# Minibinder mutations against an Rrf2 family transcriptional regulator

Target, an Rrf2 family transcriptional regulator: MISEDVDYSIRIIRAIFNNGEDKPIDAKMILKSEDIPILTLYRLLRKLCANNILTFNKEDGKTYMLNVSLDTISLRTIVEVIDGKIYINKCTRYVSNCSNCLKGCKVNRELLEIEKEIYKLLSRKSIRQILE

Starting binder: SFDLANMSESEQVKMVIDMIEFLLEMVESGDVDAEQVMSWLENDFIEDLSPEVKEALKEYAEDKLKNGNLSSKQKKLLEEFIKKLSS

In silico complex, binder last:
């Protein structure tokens, strides 16, 4: 499912966008424009850096910049970085040892098609298109 | 250059130190209370740190307690942070 962490991560990226994509931003500046719990902010900053969405300036120990163009990422990108793969139910997530899947294959196939449509919708616009 | 693809352990230490300094300022100003911060430290942020990062942060926090000019609220926050790093 799409989590609160995805919403907070979009707020971080929005703060960076509104600050100026080429300008370094620190946590205090993000919190001036976005309502995010402080520990959540730092946890997501770490995760976004670890997944190459942001870079951290090790020389000042406090600022961040985008590491990707906002034209090249979508809501799907953020969801997958933050939450991992989206699954409708356990059957679409865990298909190994599927002796019971033969009985439910038609329903599981329908759920997989729905998952594909969700991914298409999440990929439809770049983050830049959403934020402008 | 954008060659810093992953956060190194030293970068993680610096980021967490920046967070702690910010929380110490906010506790002192009254913008958050220490009990709110303690409930936030229950999340898995601390658990994901490597032992080397945790040890460096513990050394920072212990030095800050020993050598810092801290209020009682700030000391309480750092003491709880050390407890979380040690568990």
């Amino acid at each position: 499912m799409i989590s609160e962490d995805v919403d907070y991560s979009i707020r971080i990226i929005r703060a960076i966008f509104n600050n100026g994509e080429d300008k370094p931003i620190d946590a205090k500046m993000i919190l001036k424009s976005e309502d995010i719990p402080i520990l959540t902010l730092y946890r997501l900053l770490r995760k976004l850096c670890a997944n190459n969405i942001l870079t951290f300036n090790k020389e000042d120990g406090k600022t961040y910049m985008l590491n990707v163009s906002l034209d090249t990422i979508s809501l799907r990108t953020i969801v997958e970085v933050i939450d991992g793969k989206i699954y409708i139910n356990k059957c679409t997530r865990y298909v190994s040892n599927c002796s019971n899947c033969l009985k439910g294959c038609k329903v599981n196939r329908e759920l997989l098609e729905i998952e594909k449509e969700i991914y298409k919708l999440l990929s439809r616009k770049s983050i830049r298109q959403i934020l402008e | 250059s954008f060659d810093l693809a992953n956060m190194s352990e030293s970068e993680q230490v610096k980021m967490v130190i920046d967070m702690i300094e910010f929380l110490l300022e906010m506790v002192e100003s009254g913008d958050v209370d220490a009990e709110q911060v303690m409930s936030w430290l229950e999340n898995d942020f601390i658990e994901d740190l490597s032992p080397e990062v945790k040890e460096a942060l513990k050394e920072y926090a212990e030095d800050k307690l020993k050598n810092g000019n801290l209020s009682s609220k700030q000391k309480k926050l750092l003491e709880e942070f050390i407890k979380k790093l040690s568990s």

All structures and effects described here are predictions from a structural model, and none has been measured.

## Step 1: L23K

L23K is predicted to bring a large loss in complex formation. In the starting design, our initial reference, L23 on helix 1 rests against target I38. With lysine, the model finds no reliable binding pose, probably because a charge is poorly suited to this nonpolar contact.

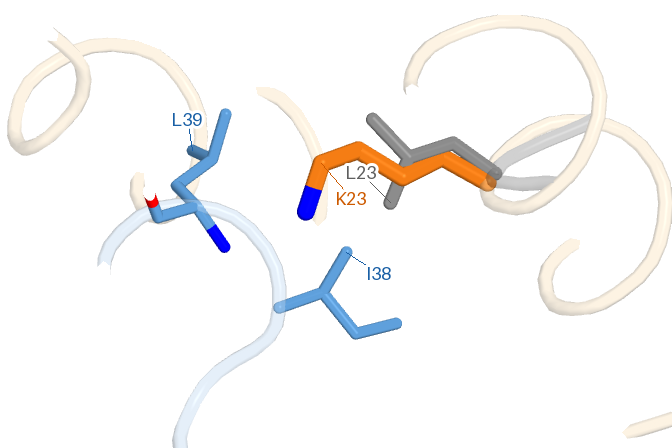
L23K near target I38 and L39, with the old side chain gray, the new one orange and target residues blue. These views use one predicted model apiece and draw its polar contacts as dashes; the discussion ignores those that don't recur across predictions.

## Step 2: E42A

Compared with the reference, E42A on the binder's helix 2 is predicted to reduce affinity. Neither glutamate nor alanine makes lasting contact with the target, so the contacts do not explain the loss.

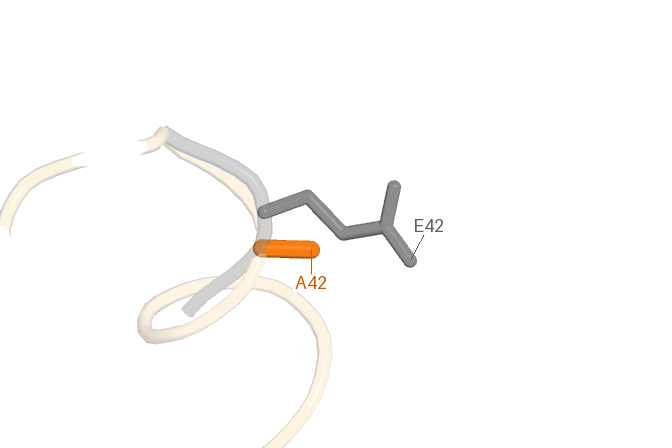
The binder's E42A site, with no target residue close enough to draw.

## Step 3: D18N

Swapping in D18N is expected to make a stronger binder. Both residues hydrogen-bond to target Y42 and lie against target K62 from helix 1. With those contacts unchanged, the benefit may come from a neutral amide being easier to bury than a carboxylate. D18N joins the reference.

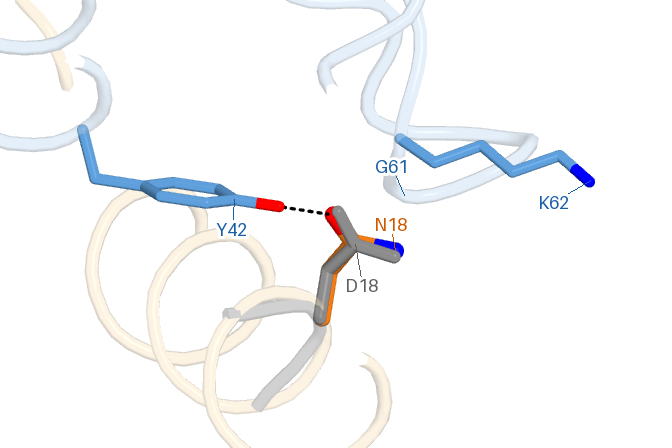
D18N with target Y42, G61 and K62.

## Step 4: F45H

The modelled consequence of F45H is much weaker binding. F45, on helix 2, leans on target R43 and R46, whereas histidine holds neither. The binder shifts and its Q12 loses a hydrogen bond to target R46. The more polar ring is probably a poor partner for the arginines' hydrocarbon stems.

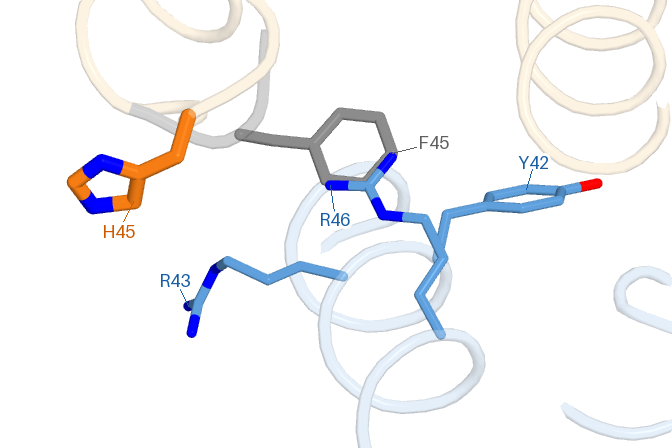
F45H with target Y42, R43 and R46.

## Step 5: E11L

E11L is predicted to lower affinity relative to the reference. On helix 1, leucine touches target F56 and K58 just as glutamate does. Binder M15 and N18 gain contacts, but M7 and K14 leave target F56, and Q12's bond to target R46 breaks. Removing a negative charge beside K58 may also hurt.

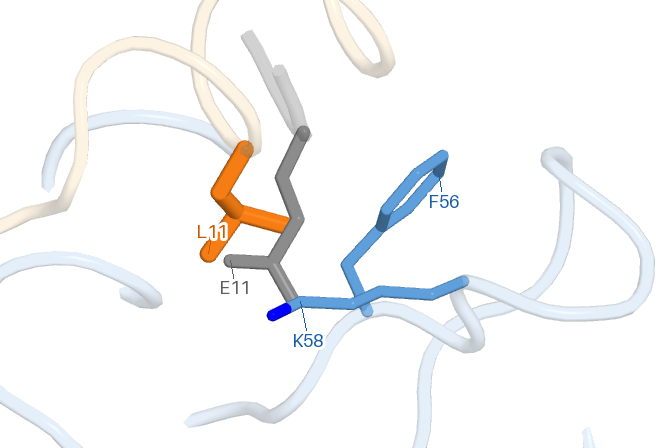
E11L with target F56 and K58.

## Step 6: K14Y

Introducing K14Y should, by the model, leave a weaker binder. K14, on helix 1, lies against target F56 and hydrogen-bonds to the backbone of target K58. Tyrosine touches both residues but lacks the bond, which the extra packing apparently cannot replace.

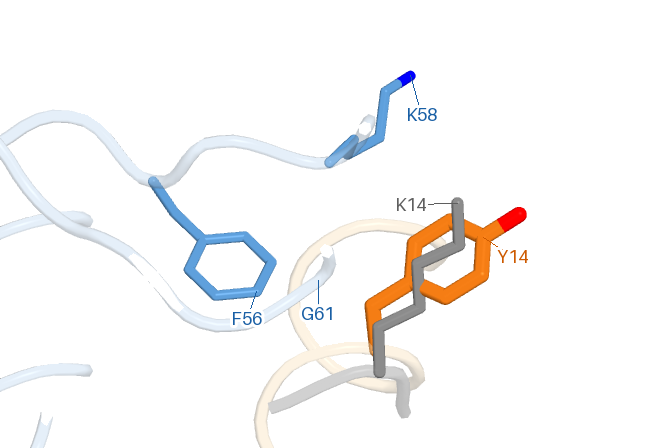
K14Y with target F56, K58 and G61.

## Step 7: F45L

For F45L, the computed effect on complex formation is about nil, and the reference stays. Leucine keeps target R46 but lets go of R43. The pose shifts, bringing binder L23 and W40 onto target Y42 while M7 leaves target R46 and C49. Set beside histidine, this suggests that nonpolar character matters more here than a ring.

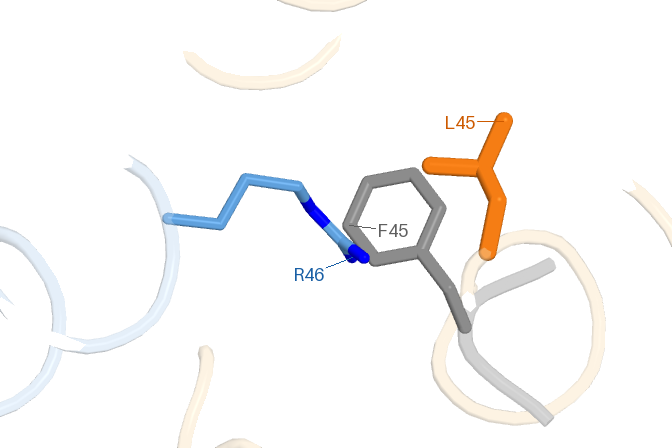
F45L with target R46.

## Step 8: M19V

Against the reference, M19V is predicted to reduce affinity sharply. From helix 1, M19 reaches target L39 and Y42, while valine reaches only Y42. The binder repositions, and its M7 trades target R46, C49 and F56 for K58. The short, branched side chain probably underfills the site, and it is also less favorable in a helix.

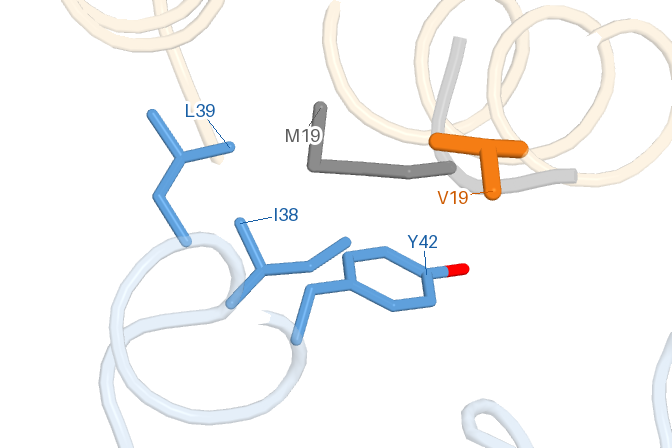
M19V with target I38, L39 and Y42.

## Step 9: F2L

Swapping in F2L is expected to leave an equally good binder, and the reference is retained. F2, in the N-terminal loop, only grazes target N51, and leucine has no persistent contact, so there seems little to lose.

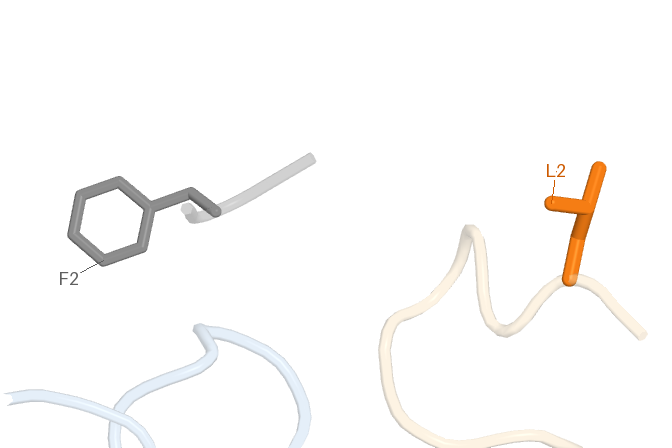
The binder's F2L site, with no target residue close enough to draw.

## Step 10: E11V

E11V brings a predicted loss in binding. Like leucine, valine keeps the contacts with target F56 and K58, yet binder M7 again leaves target F56 and Q12 loses its bond to target R46. Both results suggest that glutamate suits the neighborhood of K58 better than a hydrophobic residue.

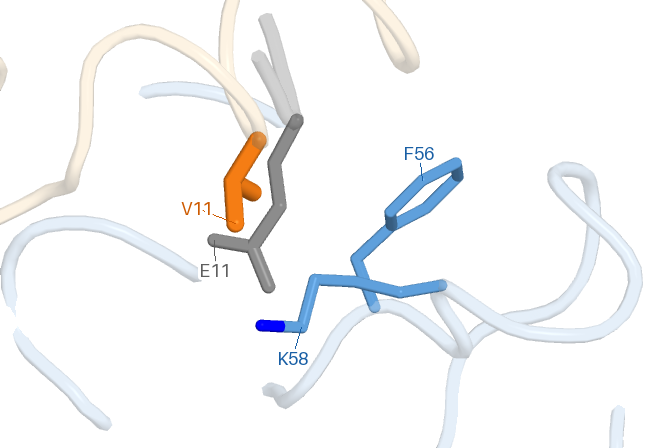
E11V with target F56 and K58.

## Step 11: M15E

M15E is predicted to give far lower affinity than the reference. M15, on helix 1, nestles among target Y42, R46 and F56, and with glutamate no credible complex emerges. Burying a carboxylate between aromatic rings likely costs more than the nearby arginine can repay.

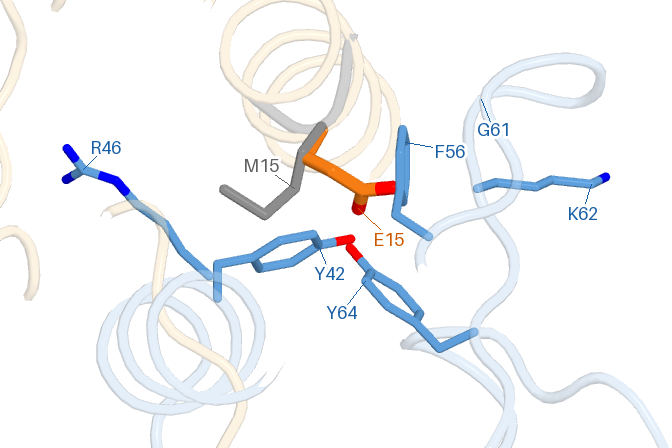
M15E with target Y42, R46, F56 and Y64.

## Step 12: A5V, E11K and M19K

Together, A5V, E11K and M19K are expected to leave a much weaker binder, with no dependable pose. In the reference, loop residue A5 brushes target A50, E11 meets target F56 and K58, and M19 covers target L39 and Y42. Lysine could repel K58 from position 11 or disrupt nonpolar packing at position 19, but the three effects cannot be separated.

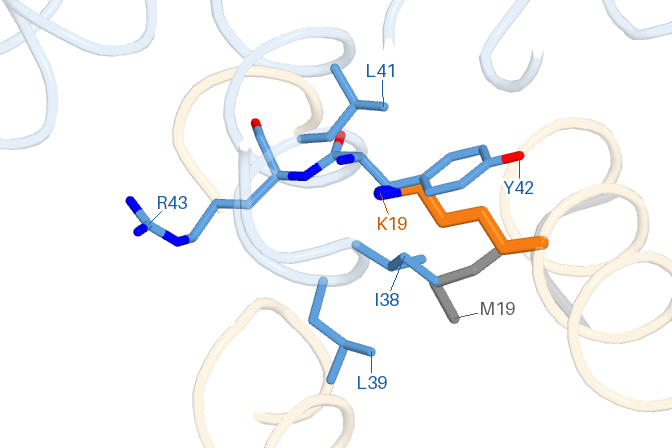
M19K, one of the three mutations, with target L39 and Y42.

## Step 13: F2N, L4F and D44Y

The combination of F2N, L4F and D44Y yields a computed gain in binding. Where F2 merely skims target N51, N2 sits against target C49 and T55 and hydrogen-bonds to T55. Positions 4 and 44 previously lack stable contacts. Now F4, in the N-terminal loop, lightly touches target R46, and Y44, on helix 2, forms a backbone hydrogen bond with it.

The pose moves as well: binder M7 exchanges target R46 and C49 for K58, and K14 bonds to the backbone of target E59. The new polar anchors may help, though no single mutation can be credited. All three enter the reference.

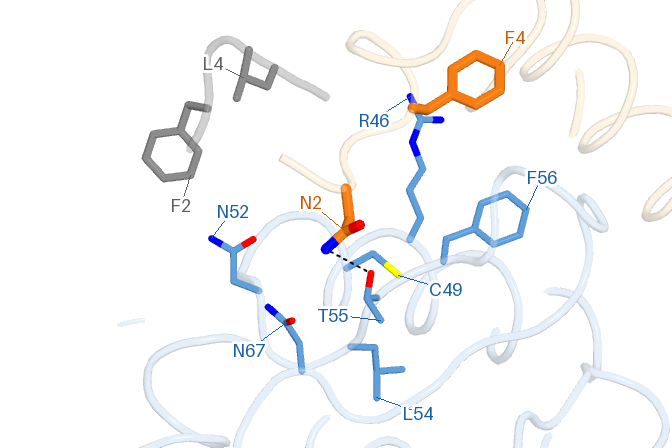
F2N and L4F with target R46, C49 and T55.

## Step 14: V16I

Compared with the updated reference, V16I is predicted to reduce affinity. Neither side chain at this helix 1 position engages the target, but the pose changes. Binder D3 gains a salt bridge to target R46, while N2 loses target T55 and M7 loses target K58. The extra bulk may act indirectly, through the binder's own packing.

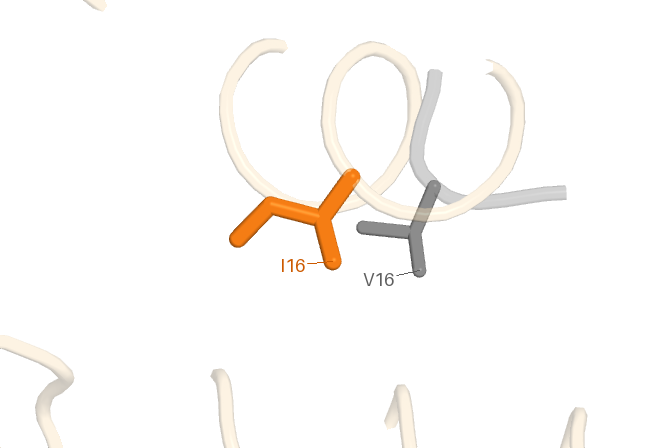
The binder's V16I site, with no target residue close enough to draw.

## Step 15: M19D

Swapping in M19D is expected to weaken the binder greatly. Methionine rests on target Y42 in the reference, whereas aspartate leaves the model without a convincing pose. Together with valine, this points to a need for a long nonpolar side chain.

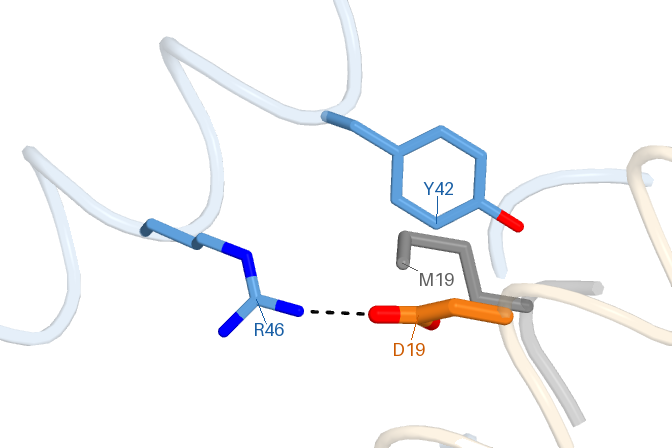
M19D with target Y42 and R46.

## Step 16: F45M

F45M makes essentially no difference to modelled binding and is not carried forward. In the current pose, both phenylalanine and methionine only brush target R46. Binder N6 gains a backbone hydrogen bond to target K58, while N2 loses target T55. Position 45 again appears to tolerate a different nonpolar residue.

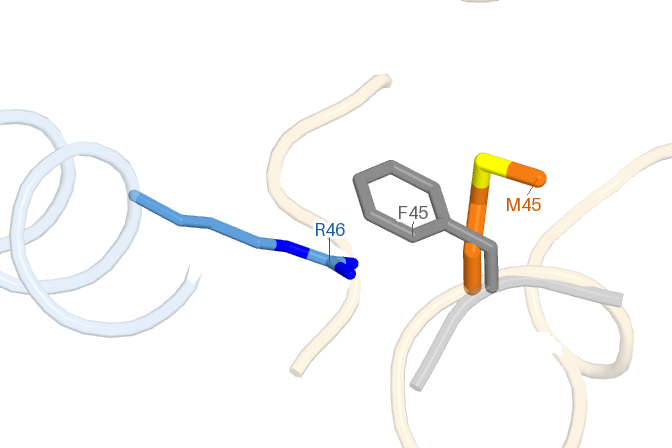
F45M with target R46.

## Step 17: N2V

Relative to the reference, N2V is predicted to cut affinity severely. Asparagine's contacts with target C49 and T55, including the hydrogen bond, give way to a glancing touch on target A50. The binder shifts, and its K14 and N18 lose their bonds to the backbone of target E59 and D60. Valine's side chain cannot hydrogen-bond, so N2 plausibly helps anchor this pose.

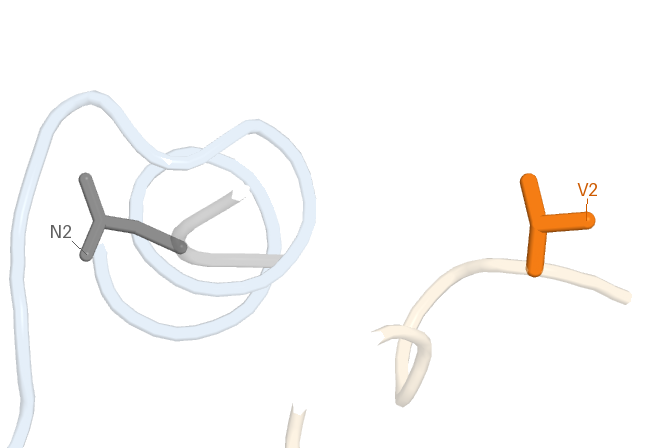
The binder's N2V site, with no target residue close enough to draw.

## Step 18: W40F

Introducing W40F is expected to give a stronger binder. On helix 2, tryptophan covers target L39 and Y42, and phenylalanine keeps both while adding R43. Binder D3 also gains a salt bridge to target R46, and F4 settles against that arginine. The smaller ring may allow a closer fit. W40F joins the reference.

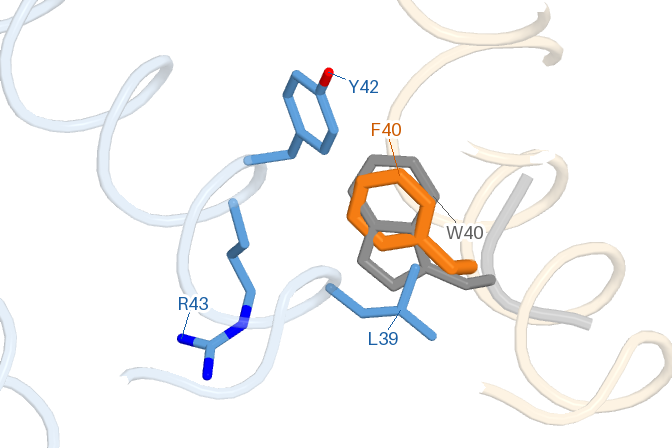
W40F with target L39, Y42 and R43.

## The resulting design

The best design carries F2N, L4F, D18N, W40F and D44Y. It is predicted to bind far better than the starting binder, with a confidently modelled interface.

Final binder: SNDFANMSESEQVKMVINMIEFLLEMVESGDVDAEQVMSFLENYFIEDLSPEVKEALKEYAEDKLKNGNLSSKQKKLLEEFIKKLSS

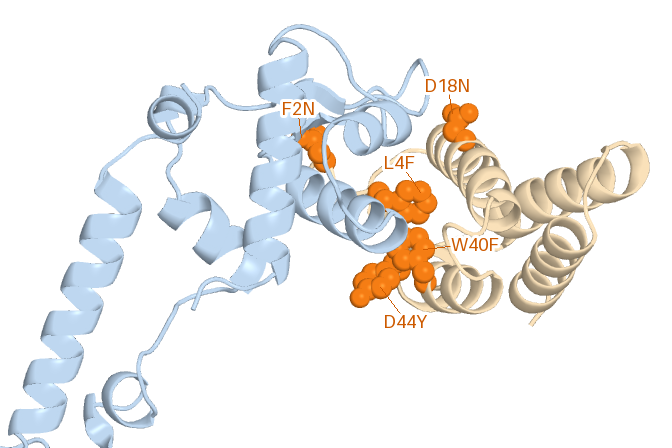
The final complex, with the target pale blue, the binder pale orange and side chains that differ from the start as orange spheres.

## What this target wants from a binder

The predictions favor nonpolar cover over target I38, L39, Y42 and F56. Binder M15 lies on F56, M19 on Y42, and L23 on I38 and Y42, with F22 and M26 extending the patch. Phenylalanine is preferred to tryptophan at position 40. Position 45, beside target R46, accepts phenylalanine, leucine or methionine.

Around this core, the model favors polar side chains: E11 beside target K58, and K14 and N18 bonding to the backbone of the target's E59 to G61 loop. Asparagine also suits position 2, which in the final design touches target C49 and bonds to target N52. Target R46 is a hub, with salt bridges to binder D3 and D48, packing from F4 and a backbone bond from Y44, although their separate contributions are not established.

The predictions argue against charges at binder positions 15, 19 and 23, a short side chain at 19, histidine at 45, and replacing N2, E11 or K14 with the more hydrophobic residues tried. Even positions that make no steady target contact call for care, since V16I and E42A both lower predicted affinity.